# Variants of a minibinder against a Trp operon repressor homolog

The target is a Trp operon repressor homolog from Vibrionaceae.

Target sequence: MSGSAKYSDWSQVMALIANAAEQDKHQSLLTMLMTPDEREALIARVNICHELLQGELSQRQISQLLGVGIATITRGSNELKSHSHDEKEWLMELLQQSAKSVQDEEKE

Starting binder sequence: PSLRDELRSIVANAPPFDAFVARHGPGSPATRRLRRARQRALRALAAAIEAAPDDPEAEGRIDEAITDLALSVDDDQIDQLWDVVERRRKS

The predicted pose of the binder on its target:
């Protein structure tokens, strides 16, 4: 039904990103495709997911910690609820591992 | 009826607004009816929050209800609901 667009669904975009990642070009690709505002929004969403999945802070506390409007936290929480426990656990582990790697590299 | 059942009923009566407006048009009679139902749901939820027991289980149910309503309301309305939660905590 969608007319003449070459890339018409989410899975095609994901395949493009996966192909770029195999060439270590995913940063270049996403930087070219996204505006600065879109990149900042994604960064915020990653931090929101990290805090929500940790489960230690209320939505209000996350809002104060990150300086993000509480409605944005609430919508992020709604989105996460649509995913399975296994998917959320995978994401939580990914985010925790990435955070530890950054800290380990800053040893002095 | 339990707090859980009351909150679920309120949320069920407020379907996702943006998708509905895109389908039916912002000025249609159907969209005007939905807008009114949304306002009723917001008032009902605020009242339920104010009346709820002051305990952690009730707080969890309220958080869940506000979270579930997020697709049906705008950012200002979400802020208003969280303001009600804050007011009851200070009482």
């Amino acid at each position: 039904m969608s007319g003449s667009a070459k890339y018409s669904d989410w899975s095609q975009v994901m395949a493009l990103i996966a192909n770029a990642a195999e060439q270590d070009k995913h940063q270049s690709l996403l930087t070219m495709l996204m505006t600065p505002d879109e990149r900042e929004a994604l960064i915020a969403r990653v931090n929101i997911c990290h805090e929500l999945l940790q489960g230690e802070l209320s939505q209000r506390q996350i809002s104060q910690l990150l300086g993000v409007g509480i409605a944005t936290i609430t919508r992020g929480s709604n989105e996460l609820k649509s995913h399975s426990h296994d998917e959320k656990e995978w994401l939580m582990e990914l985010l925790q591992q990435s955070a530890k790697s950054v800290q380990d590299e800053e040893k002095e | 009826p339990s707090l859980r059942d009351e909150l679920r009923s309120i949320v069920a009566n407020a379907p996702p607004f943006d998708a509905f407006v895109a389908r039916h048009g912002p000025g249609s009679p159907a969209t005007r009816r939905l807008r009114r139902a949304r306002q009723r749901a917001l008032r009902a939820l605020a009242a339920a929050i104010e009346a709820a027991p002051d305990d952690p289980e009730a707080e969890g149910r309220i958080d869940e209800a506000i979270t579930d309503l997020a697709l049906s309301v705008d950012d200002d309305q979400i802020d208003q609901l969280w303001d009600v939660v804050e007011r009851r905590r200070k009482s």

All structures and outcomes described here are computed predictions, not experimental measurements.

## 1. D68S and E86W

For the D68S/E86W variant, the predicted verdict is a severely impaired binder. In the starting design, which is the first baseline, binder Asp68 and Glu86 form salt bridges with target Lys81 and Arg60, respectively. The mutations remove both charges, and no reliable binding mode emerges. Their individual effects cannot be separated.

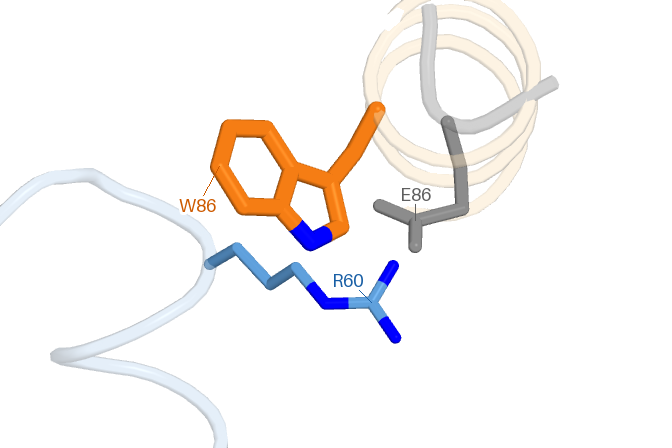
E86W beside target Arg60, overlaid on the baseline pose, with the old side chain gray, the new one orange and target residues blue. Each close-up shows one of several predicted models, with close polar atoms joined by dashes; the discussion ignores those that don't recur across predictions.

## 2. T67D and E86D

Carrying T67D and E86D, the binder is predicted to interact far more weakly than the baseline. Binder Thr67 hydrogen-bonds to target Gln59 and sits against Ser77 and Asn78. The variant cannot be placed with confidence. Aspartate may bring an unwelcome charge into this neutral site, while the shorter acid at binder position 86 may meet target Arg60 less comfortably.

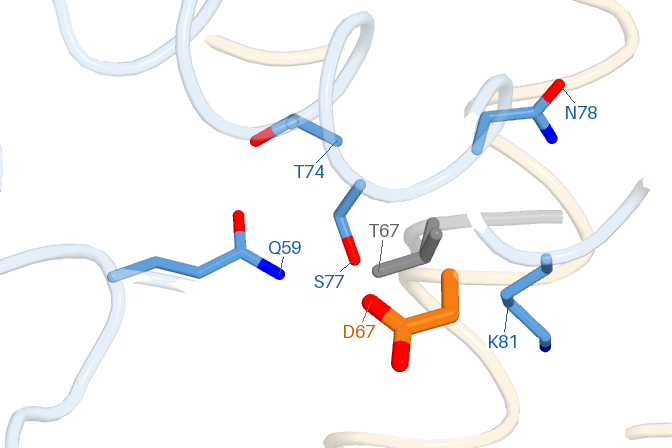
T67D overlaid on the baseline pose, near target Gln59, Ser77 and Asn78.

## 3. T67Y and L71Y

Variant T67Y/L71Y is predicted to be strongly affinity-lowering. Binder Thr67 fits closely against the target, and Leu71, one turn along helix 4, grazes target Arg75 and Asn78. Two aromatic rings may crowd this face, although the variant's position is too uncertain to confirm it.

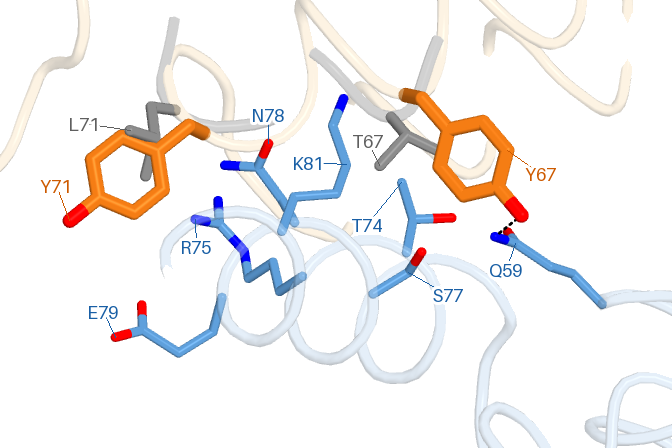
T67Y and L71Y with target residues including Gln59, Arg75, Ser77 and Asn78.

## 4. D75P and I78W

With D75P and I78W, affinity is expected to fall sharply. Binder Asp75 forms a salt bridge with target Arg75, and binder Ile78 nestles against target Ala71, Thr74 and Arg75. No dependable complex is obtained. Proline removes the charge and tryptophan may overfill the isoleucine's space, so either could be responsible.

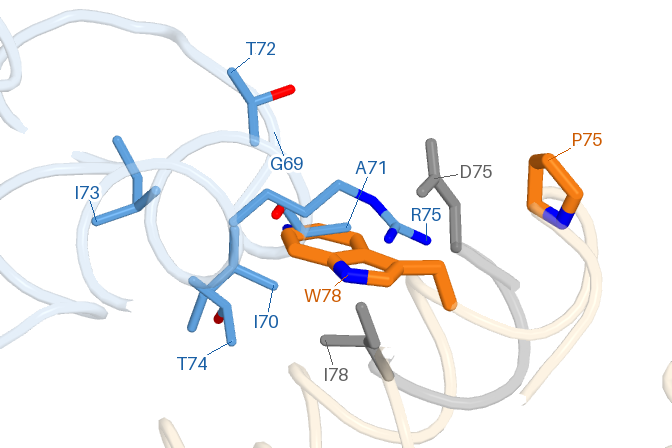
D75P and I78W overlaid on the baseline pose, near target Ala71, Thr74 and Arg75.

## 5. E64V

E64V leaves the design a stronger predicted binder and enters the baseline. Binder Glu64 pairs with target Lys81, whereas Val64 makes no lasting contact. Elsewhere, binder Glu59 gains a salt bridge with target Arg60, and binder Asp63 settles against target Gln59 and hydrogen-bonds to its backbone. Binder Ala70 loses its packing against target Arg75. The benefit therefore seems indirect, perhaps arising from a small shift in how helix 4 sits.

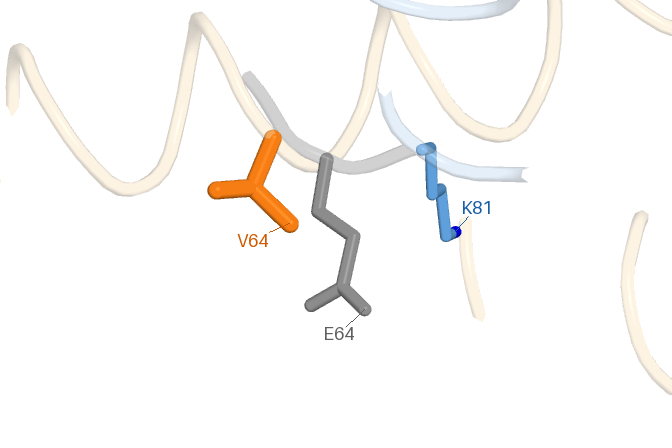
E64V with target Lys81.

## 6. K90S and S91Q

For the K90S/S91Q variant, the computed verdict is an improved binder, and both mutations are carried forward. Neither of these C-terminal binder positions touches the target consistently, before or after. The tail loses a positive charge, but the contacts do not explain the gain.

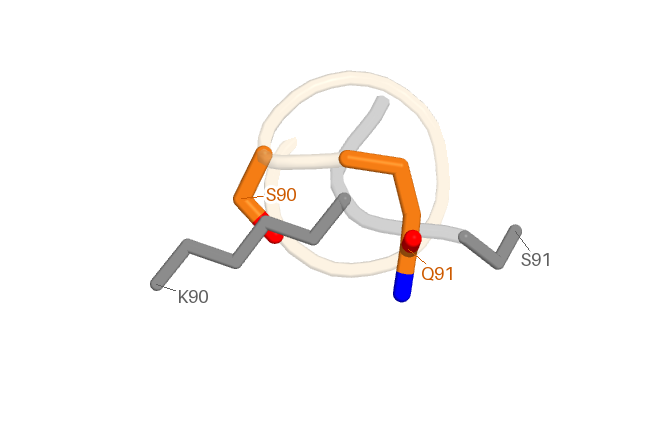
K90S and S91Q, with no target residue near enough to draw.

## 7. D75Y

Carrying D75Y, the binder forms a much weaker modelled interaction than the baseline. Binder Asp75 rests on target Ala71 and pairs with Arg75, while the tyrosine variant has no trustworthy placement. This single mutation suggests that the position needs a negative charge, a small side chain or both.

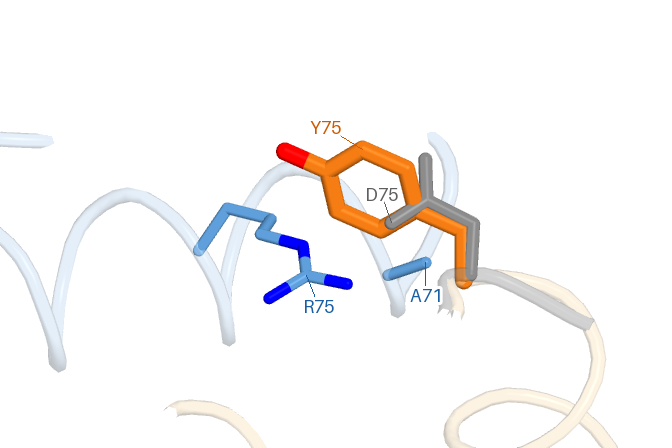
D75Y overlaid on the baseline pose, with target Ala71 and Arg75.

## 8. L71D and Q80L

Variant L71D/Q80L is computed to lower affinity greatly. Binder Leu71 only brushes target Arg75 and Asn78, and binder Gln80 has no regular partner. The variant's binding mode is unresolved, and these sparse contacts explain little. A charge beside target Asn78 or an exposed leucine could be unfavorable.

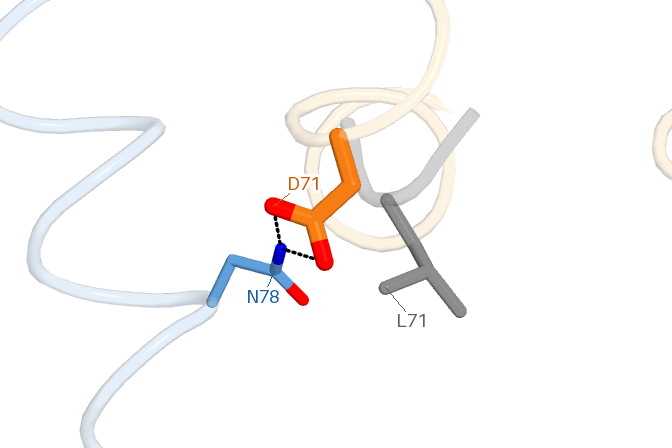
L71D with target Asn78.

## 9. E59W

With E59W, predicted affinity decreases steeply. Tryptophan cannot reproduce the salt bridge between binder Glu59 and target Arg60 that appears with E64V, and the variant finds no well-defined position. Both the lost charge and the added bulk may contribute.

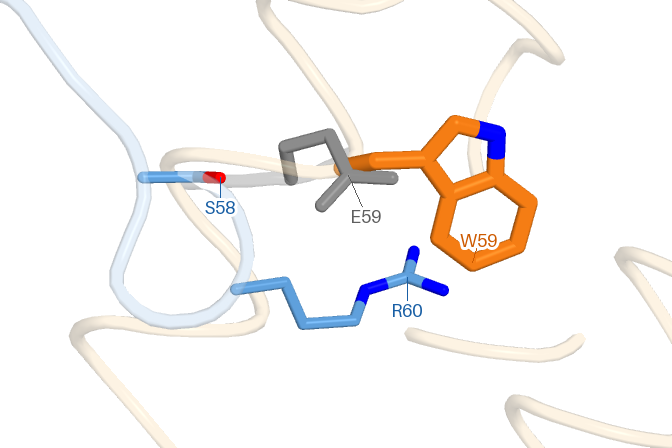
E59W overlaid on the baseline pose, with target Ser58 and Arg60.

## 10. D63Q

D63Q leaves the design a far weaker predicted binder. Like the aspartate, binder Gln63 lies against target Ser58 and Gln59 and hydrogen-bonds to the Gln59 backbone. Binder Asp75 gains packing against target Arg75, while binder Thr67 loses a hydrogen bond to target Ser77. These modest differences do not readily explain so large a drop, though a short, charged side chain may suit the backbone interaction better.

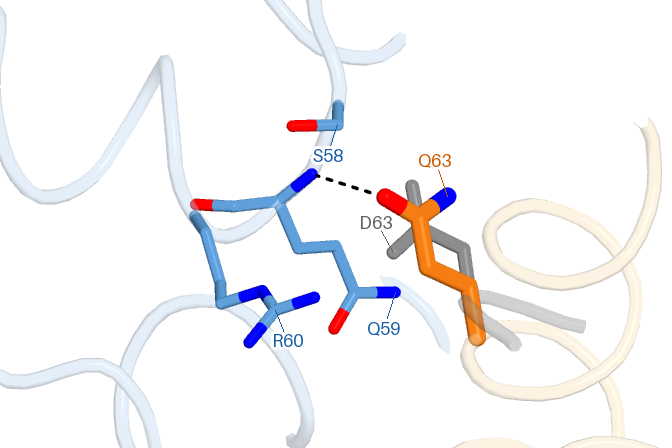
D63Q with target Ser58, Gln59 and Arg60.

## 11. L71S and E86Y

For the L71S/E86Y variant, the predicted verdict is an improved binder, which becomes the baseline. Binder Ser71 replaces leucine's glancing contacts with a hydrogen bond to target Asn78. Binder Tyr86 trades the salt bridge with target Arg60 for packing against Arg60 and Ile70. The binder's tail also engages target Arg60, through a backbone hydrogen bond from Arg89 and packing by Gln91. A small hydroxyl group suits an amide partner, and a ring can cover both arginine and isoleucine, so either mutation may help.

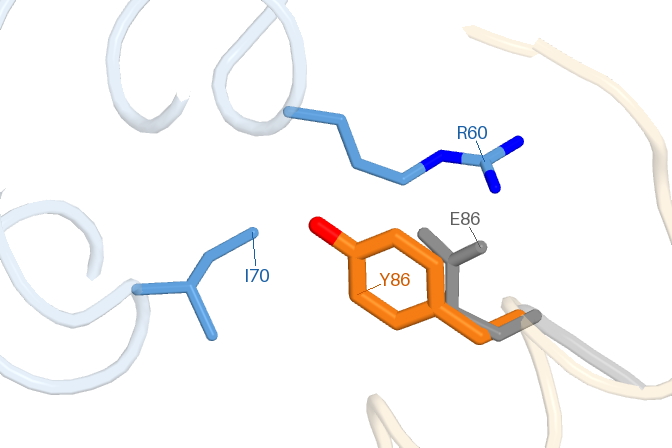
E86Y with target Arg60 and Ile70.

## 12. Y86D

Carrying Y86D, the binder is expected to hold the target far more weakly than the baseline does. Binder Asp86 forms a salt bridge with target Arg60 but gives up the ring's packing against Arg60 and Ile70. Binder Glu59 loses its own bridge to that arginine, and binder Asp63 loses its contacts with target Gln59. Aromatic packing appears more useful here than an acid, which may compete with binder Glu59.

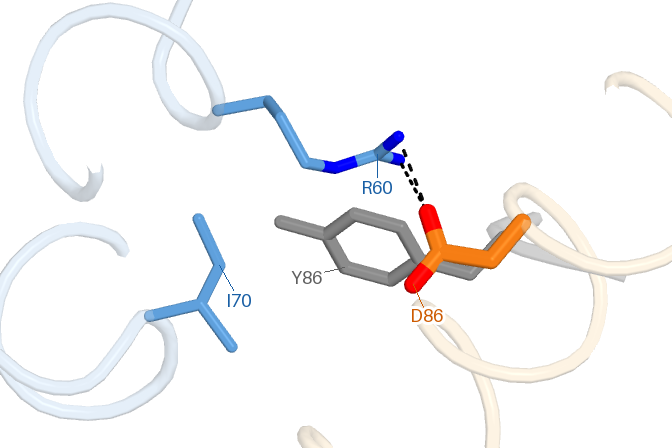
Y86D with target Arg60 and Ile70.

## 13. T67E and Y86E

Variant T67E/Y86E is modelled as strongly affinity-lowering. Binder Glu67 still touches target Ser77 and Asn78 and reaches Lys81, but lacks the threonine's hydrogen bonds to Gln59 and Asn78. Binder Glu86 pairs with target Arg60 and no longer covers Ile70. Binder Glu59 exchanges its salt bridge for a hydrogen bond to target Ser58, while binder Ser71 loses its bond to target Asn78 and binder Val85 its packing against Arg60. Competition for the arginine is again plausible, but neither mutation is isolated.

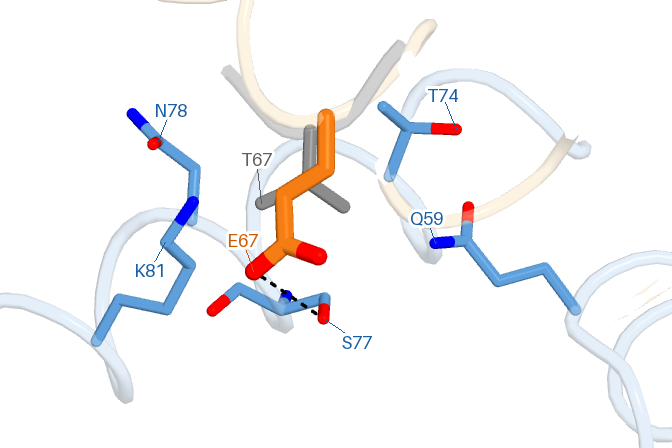
T67E with target Gln59, Thr74, Ser77, Asn78 and Lys81.

## 14. D68Q

With D68Q, affinity is expected to drop greatly. Binder Asp68 forms a salt bridge with target Lys81, which neutral glutamine cannot sustain, and no convincing complex results. With valine at binder position 64, this acid may be especially important as the lysine's remaining charged partner.

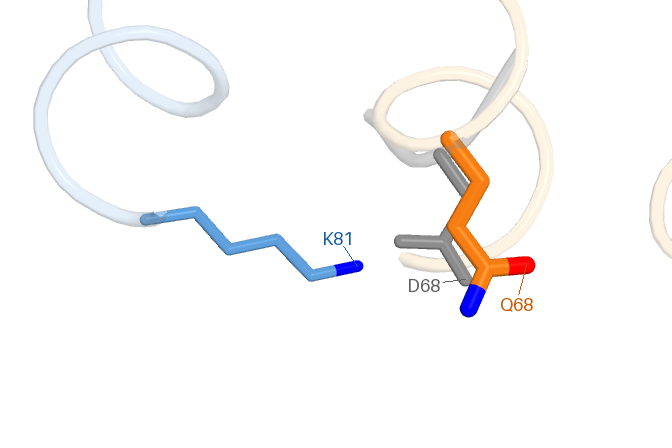
D68Q with target Lys81.

## 15. V85Y

V85Y leaves the design a weaker predicted binder. Binder Val85 packs against target Arg60, whereas the larger tyrosine only skims it. Binder Ser71 and Arg89 lose their hydrogen bonds to target Asn78 and Arg60, respectively, and binder Tyr86 leaves target Ile70. The extra ring probably disturbs the surrounding fit.

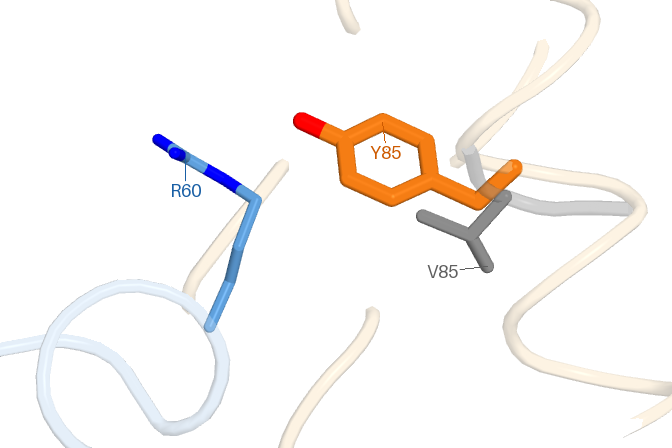
V85Y with target Arg60.

## 16. I66N and D79W

For the I66N/D79W variant, the computed verdict is a greatly impaired binder. Binder Ile66 has only marginal contact with target Thr74, as does binder Asp79 with target Ile70 and Ala71. The variant cannot be positioned reliably. Asparagine might weaken the binder's own hydrophobic packing, or tryptophan might obstruct the target's approach.

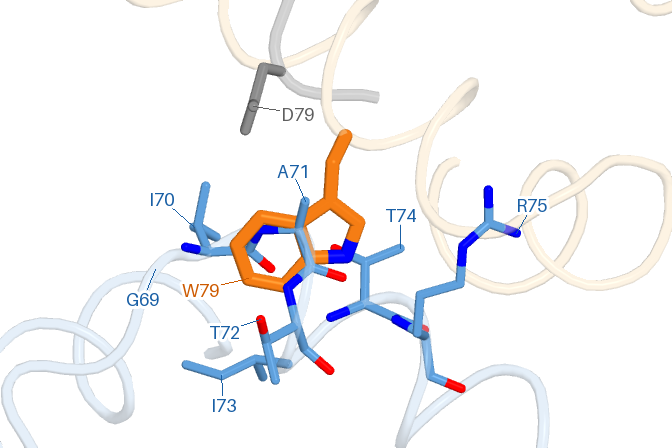
D79W overlaid on the baseline pose, near target residues including Ile70 and Ala71.

## 17. E59W on the updated baseline

Carrying E59W, now alongside Ser71 and Tyr86, the binder forms a far weaker predicted interaction than the baseline. Binder Glu59 lies against target Ser58 and pairs with Arg60, and the tryptophan variant again lacks a credible placement. The added packing around the arginine apparently cannot compensate.

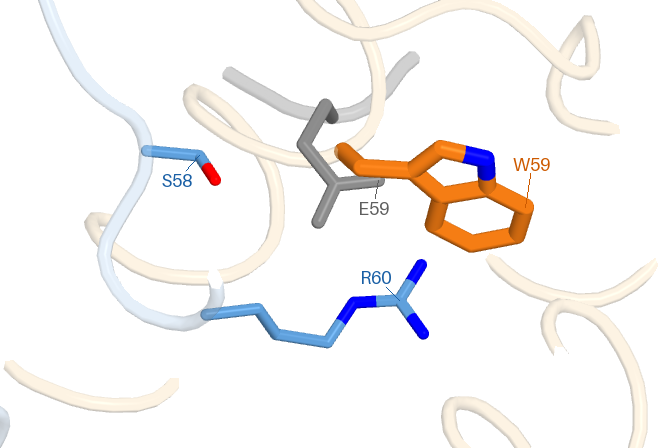
E59W overlaid on the updated baseline pose, with target Ser58 and Arg60.

## 18. E59D

Variant E59D is predicted to lower affinity sharply. Binder Asp59 keeps the charge but is one methylene shorter, and holds neither target Ser58 nor Arg60. Also lost are the hydrogen bonds from binder Ser71 and Arg89 and the packing of binder Tyr86 against target Ile70. Together with E59W, this suggests that both charge and reach matter.

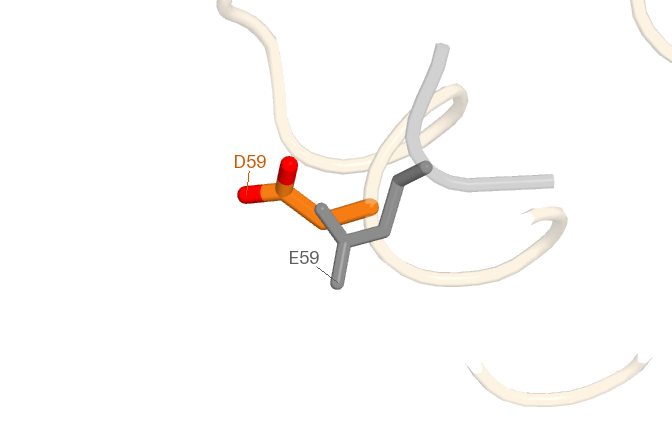
E59D, with the baseline binder overlaid on the variant's pose and no target residue near enough to draw.

## The final design and what the predictions favor

The best design is variant 11, which carries E64V, L71S, E86Y, K90S and S91Q. It is predicted to bind far better than the starting design, and its interface is modelled with confidence.

Final binder sequence: PSLRDELRSIVANAPPFDAFVARHGPGSPATRRLRRARQRALRALAAAIEAAPDDPEAEGRIDVAITDLASSVDDDQIDQLWDVVYRRRSQ

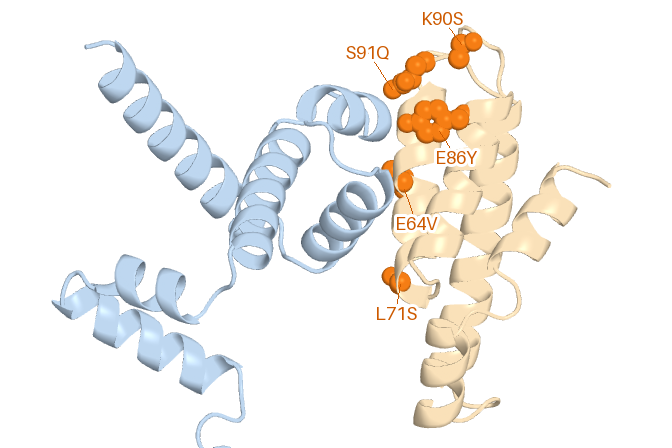
The final complex, with the target pale blue, the binder pale orange and side chains that differ from the start as orange spheres.

The predictions favor well-placed acids opposite the target's basic residues: binder Glu59 for Arg60, Asp68 for Lys81 and Asp75 for Arg75. Along helix 4, they favor short polar side chains, with binder Asp63 at the backbone of target Gln59, binder Thr67 among target Gln59, Ser77 and Asn78, and binder Ser71 at target Asn78. The evidence for positions 67 and 71 comes only from paired mutations.

On helix 5, the favored design uses hydrophobic and aromatic packing. Binder Ile78 meets target Ala71, Thr74 and Arg75, binder Val85 meets target Arg60, and binder Trp82 and Tyr86 cover target Arg60 and Ile70, although Trp82 is never varied. Valine is preferred to glutamate at binder position 64, so not every salt bridge is worth keeping.

The predictions argue against shortening binder Glu59, replacing Asp63 or Asp68 with glutamine, exchanging Tyr86 for an acid, and introducing large rings at binder positions 59, 75 or 85.